# Side-chain variants of a nanobody against a bacterial thioredoxin

The target was a thioredoxin from Alphaproteobacteria: MTTATSHTLVCTECGQLNRVPAGKALSQGKCGTCGVTLATKKPRDIDGAMLSKLMAKDTGMYVLDLWAPWCGPCRMMAPSYAQTAEALGDQVRFFKLNTDENQQAAGRFNIRGIPTLIAFKDGKQAGIQSGAMQKPQLMAWTGQTLGIPQG

The starting binder was a nanobody (VHH) of 122 residues: EVQLVESGGGLVQPGGSLTLSCAASGSSFTNYTMAWYRQAPGKKRELVAGIDPGGITTYMDSVKGRFTISRDNAKNSVYLQMNSLRAEDTAVYYCAAILKPPGMSFRLDKYWGQGTLVTVSS

The site lay mostly on target loops, around Trp70 and the nearby helical Pro73, Asp100, Ile111 to Ile114, and Gly131. The binder covered much of it with CDR3, its third complementarity-determining loop, while its framework residues Tyr37 and Leu47 met target Asp100 and Pro69–Trp70, respectively.

All structures and binding outcomes here came from prediction, and none was measured. Residues are numbered sequentially along each chain, without an antibody numbering scheme. Each trial mutated the binder and was compared with the baseline, the best design up to that point.

Trial 1. M104V replaced a CDR3 methionine that rested against target Gly131 and Ala132. The variant underperformed in silico and was set aside. It could not be placed reliably on the target, so the cause was uncertain, though valine's branch next to the backbone may have suited this part of the loop poorly.

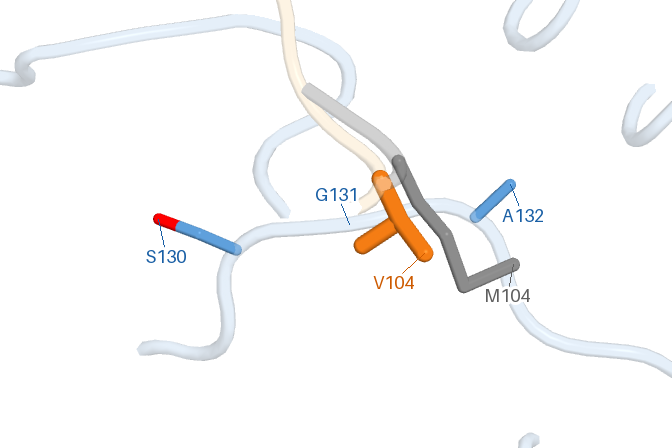
M104V is shown beside target Ser130, Gly131 and Ala132, with the old side chain in gray, the new one in orange and target residues in blue. These views use one predicted model apiece and draw its polar contacts as dashes; only those that persist from model to model count as bonds in the text.

Trial 2. I98T + S105N altered two CDR3 residues: Ile98, which lay against target Trp70, and Ser105, which met target Gly113. Together they were expected to hurt, and the baseline stood. No dependable binding geometry emerged. Less nonpolar cover for the tryptophan was a plausible cost, but the effects of the two mutations could not be separated.

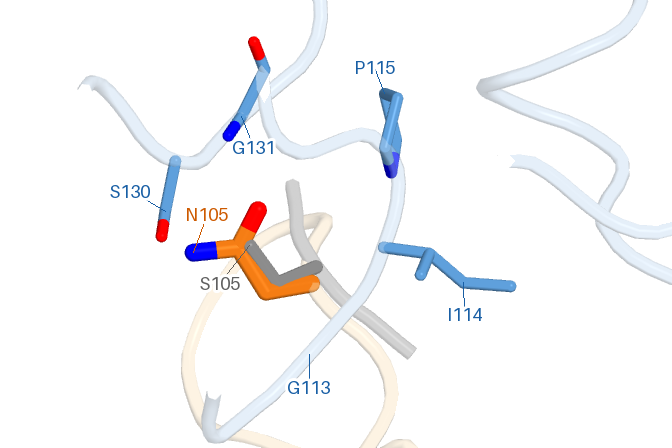
S105N is shown with target Gly113, Ile114, Pro115, Ser130 and Gly131.

Trial 3. K100A shortened a CDR3 lysine that had no persistent contact with the target. The modelled interface deteriorated, so the lysine stayed. The variant's position on the target was uncertain, and contacts did not explain the loss. The lysine may have mattered through loop shape or overall charge.

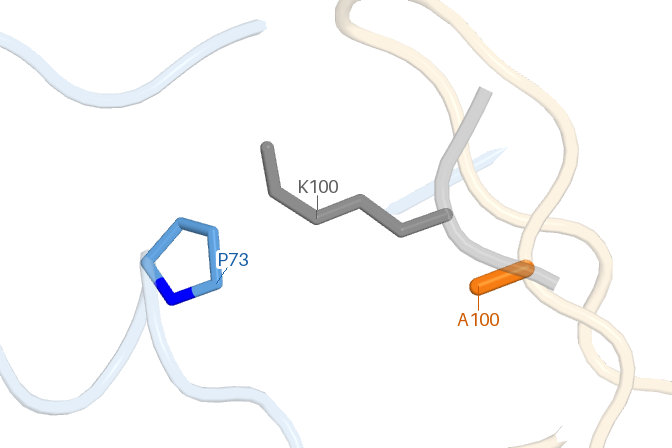
K100A is shown with target Pro73.

Trial 4. M104N + F106Y changed two residues in CDR3. Met104 had touched target Gly131 and Ala132, while Phe106 had nestled against target Trp70, Cys71 and Pro73 and formed a backbone-to-backbone hydrogen bond with target Ile114. The pair outperformed the starting design in silico and became the baseline. Asn104 now met target Pro73 and Ala132, and Tyr106 kept all of phenylalanine's contacts, probably because the aromatic ring was conserved. Neither mutation could be credited alone.

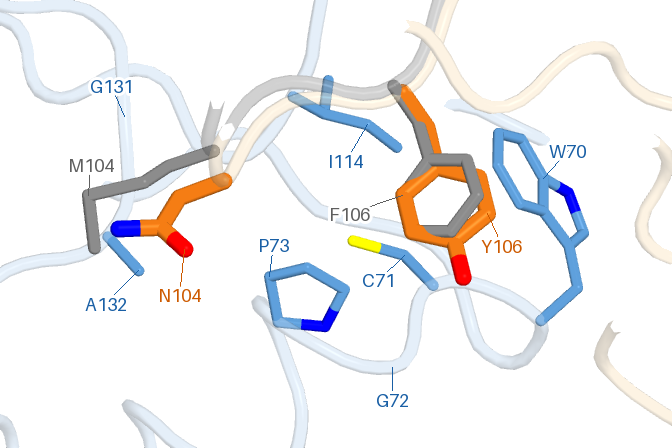
M104N + F106Y is shown with target Trp70, Cys71, Pro73, Ile114, Gly131 and Ala132.

Trial 5. S105M put a long, nonpolar side chain in place of the CDR3 serine touching target Gly113. The prediction was essentially unchanged, and serine was retained. Methionine reached only the same glycine, suggesting that its extra length went unused. Binder Asn104 gained hydrogen bonds to the backbone of target Ala132, without evident benefit.

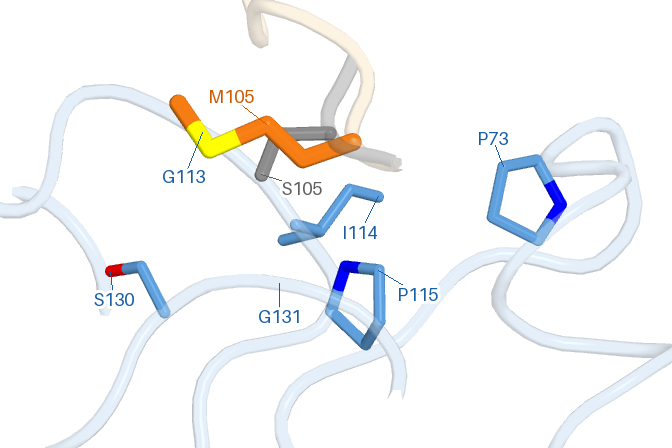
S105M is shown with target Pro73, Gly113 to Pro115, Ser130 and Gly131.

Trial 6. P101L exchanged a CDR3 proline that made no consistent target contact. The modelled interface improved greatly, and the mutation entered the baseline. Leu101 itself only grazed target Arg112 and Gly113, but binder Leu108 gained a backbone-to-backbone hydrogen bond with that arginine. Meanwhile, binder Ser105 and Tyr106 lost contact with target Gly113 and Cys71, respectively. Proline restricts backbone rotation, so its removal may have let the loop settle into a better fit.

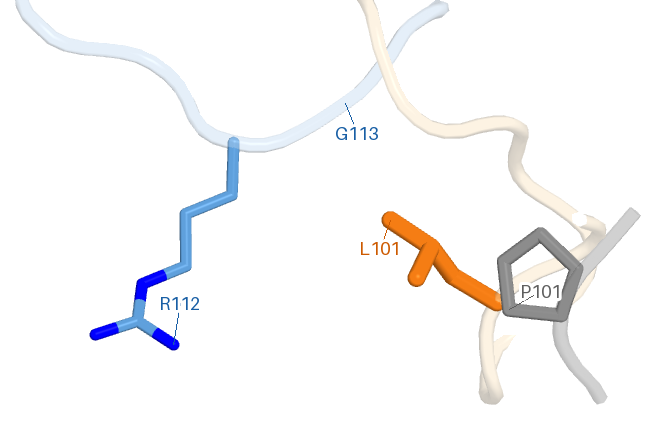
P101L is shown with target Arg112 and Gly113.

Trial 7. K110H replaced the CDR3 lysine that lay along target Trp70 and formed a salt bridge with target Asp100. This was expected to hurt binding and was not kept. Histidine preserved the tryptophan contact but lost the salt bridge, probably because it is shorter and mostly uncharged at neutral pH.

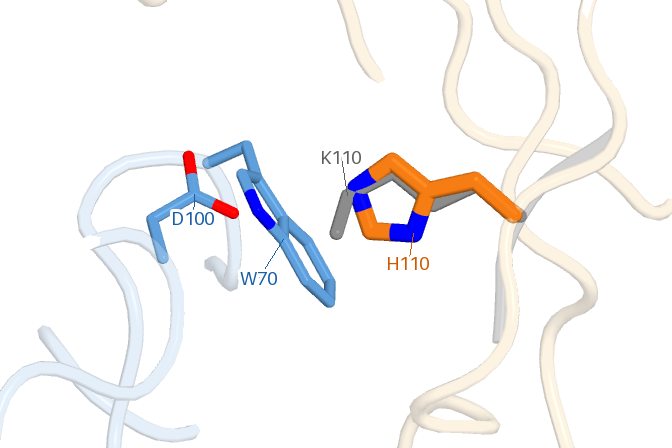
K110H is shown with target Trp70 and Asp100.

Trial 8. S105D introduced a negative charge where the binder's serine only brushed target Ile114 and Pro115. The variant underperformed by a wide margin in silico, leaving the baseline intact. Asp105 formed a hydrogen bond to the backbone of target Gly131, while one between binder Thr58 and target Arg75 disappeared. Stripping water from a carboxylate beside nonpolar residues probably cost more than the new bond returned.

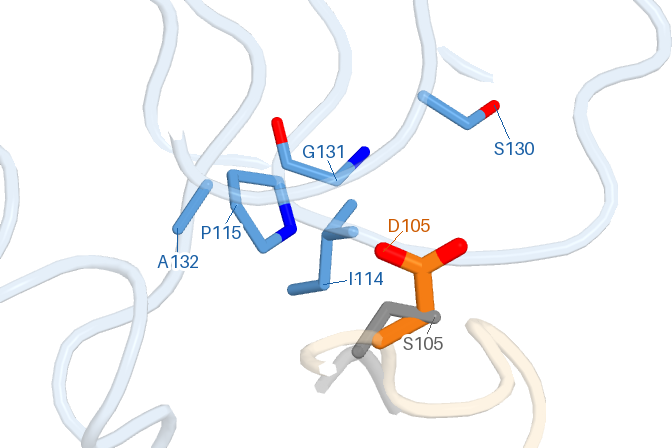
S105D is shown with target Ile114, Pro115 and Ser130 to Ala132.

Trial 9. K110T substituted a short, neutral residue for the binder lysine that engaged target Trp70 and Asp100. The modelled interface deteriorated sharply, and lysine again remained. No trustworthy arrangement of the complex was obtained. Threonine could not supply the salt bridge and may also have fallen short of the tryptophan, which would explain why it fared worse than histidine.

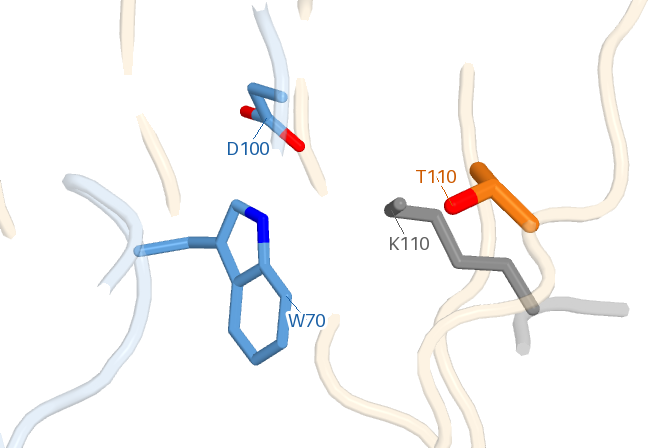
K110T is shown with target Trp70 and Asp100.

Trial 10. S105M was made on the baseline carrying Leu101, in which the binder's serine lightly touched target Ile114 and Pro115. It outperformed that baseline in silico and was carried forward. Met105 fitted against target Ile114, Ser130 and Gly131. Only P101L distinguished this background from that of trial 5, so the altered loop had probably brought a useful surface within methionine's reach.

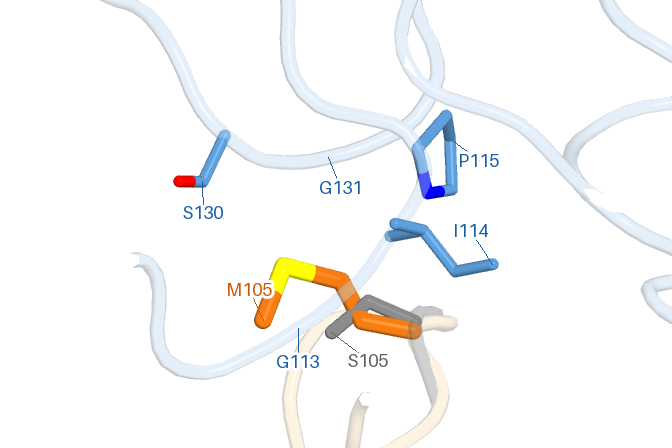
S105M is shown with target Gly113 to Pro115, Ser130 and Gly131.

Trial 11. T58V swapped a hydroxyl for a methyl group in CDR2, where threonine made glancing contact with target Pro69, Trp70 and Arg75. It was expected neither to help nor to hurt appreciably, and the baseline was unchanged. Valine sat more fully against target Pro69 and Trp70. This position seemed to accept either of the two similarly shaped side chains.

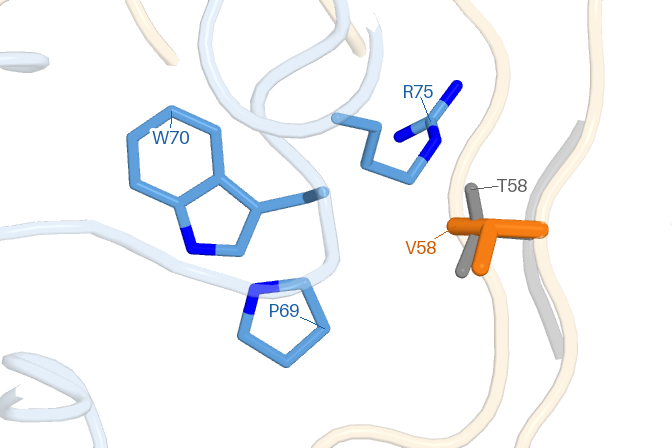
T58V is shown with target Pro69, Trp70 and Arg75.

Trial 12. M105N placed an amide where the binder's methionine met target Ile114, Ser130 and Gly131. The change was expected to hurt severely and was dropped. Asn105 touched target Gly113 and formed hydrogen bonds with target Ser130 and the backbone of target Ile114. These apparently could not replace methionine's nonpolar contact, perhaps because they merely substituted for bonds to water.

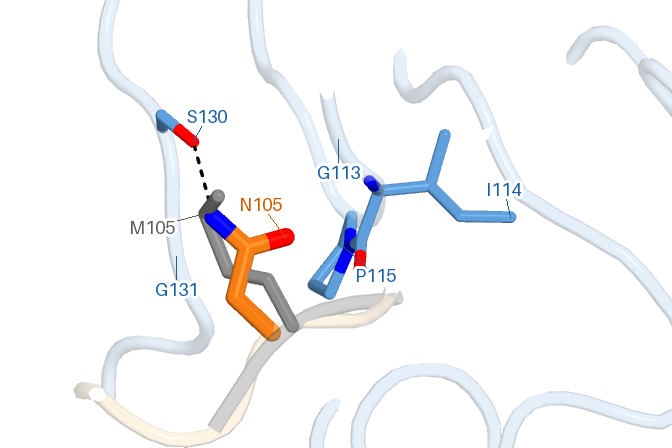
M105N is shown with target Gly113 to Pro115, Ser130 and Gly131.

Trial 13. Y106R replaced the CDR3 tyrosine that leaned on target Trp70 and Pro73 and shared a backbone hydrogen bond with target Ile114. The two designs performed about equally in silico, so tyrosine stayed. Arginine kept those interactions and also reached target Cys71. Its long stem and flat guanidinium group may have stood in for the ring.

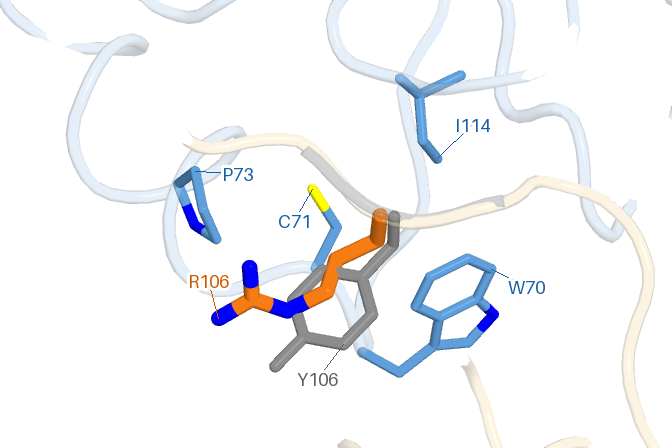
Y106R is shown with target Trp70, Cys71, Pro73 and Ile114.

Trial 14. Y106I exchanged the same tyrosine, set against target Trp70 and Pro73, for an aliphatic residue. The modelled interface deteriorated greatly, and the baseline held. Yet isoleucine retained both contacts and the backbone bond, and added target Cys71. Binder Asp52 gained a salt bridge with target Arg75, while binder Asn104 left target Pro73 to touch target Ala132 and bond with its backbone. These contacts did not readily explain the loss. Branching at the beta carbon may have given a poorer fit than tyrosine or arginine achieved.

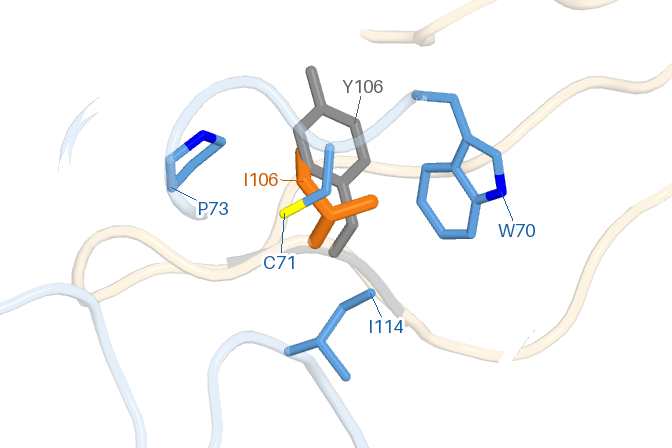
Y106I is shown with target Trp70, Cys71, Pro73 and Ile114.

Trial 15. Y106T put a small polar residue where the binder's tyrosine met target Trp70 and Pro73. In silico it underperformed heavily, and it was not adopted. Threonine kept the contact with target Pro73 and the backbone bond to target Ile114 but lost the tryptophan. Binder Asn104 again shifted from target Pro73 to Ala132. The parallel with isoleucine suggested that a short, beta-branched shape was unsuitable regardless of polarity.

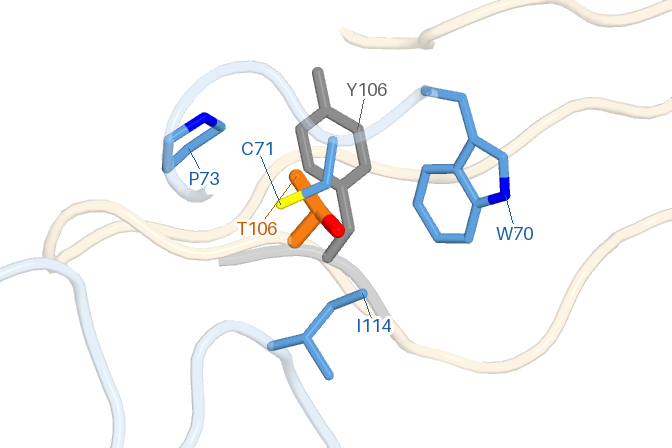
Y106T is shown with target Trp70, Cys71, Pro73 and Ile114.

The best design, from trial 10, carried P101L + M104N + S105M + F106Y and far outperformed the start in silico: EVQLVESGGGLVQPGGSLTLSCAASGSSFTNYTMAWYRQAPGKKRELVAGIDPGGITTYMDSVKGRFTISRDNAKNSVYLQMNSLRAEDTAVYYCAAILKLPGNMYRLDKYWGQGTLVTVSS

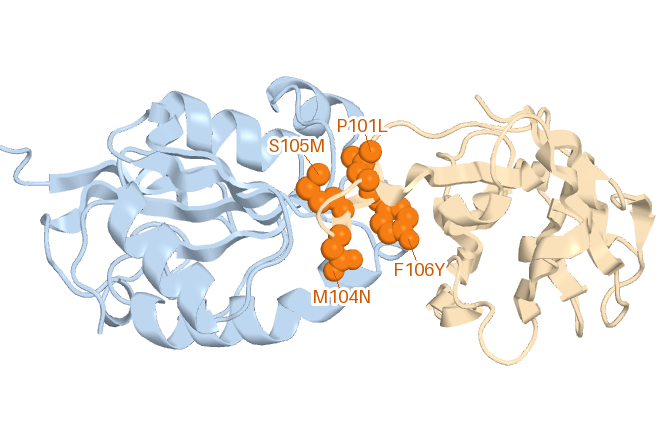
The final complex is shown with the target in pale blue, the binder in pale orange and the side chains that differ from the start as orange spheres.

The predictions favored a binder that surrounded target Trp70, here with Thr33, Tyr37, Leu47, Ile98, Tyr106 and Lys110. Binder Tyr37 and Lys110 also engaged target Asp100, through a hydrogen bond and a salt bridge, respectively. The backbones of binder Tyr106 and Leu108 paired with those of target Ile114 and Arg112, while the leucine also covered target Thr99 and Ile111.

Within CDR3, the preferred side chains were a long positive one at 110, tyrosine or arginine at 106, and a flexible nonpolar methionine at 105, provided that leucine had replaced proline at 101. Asparagine was accommodated at 104, and Lys100 was worth keeping despite its lack of lasting contact. The predictions disfavored valine at 104, aspartate or asparagine at 105, beta-branched residues at 106 and shorter, neutral ones at 110. Extra hydrogen bonds alone were a poor guide to predicted binding.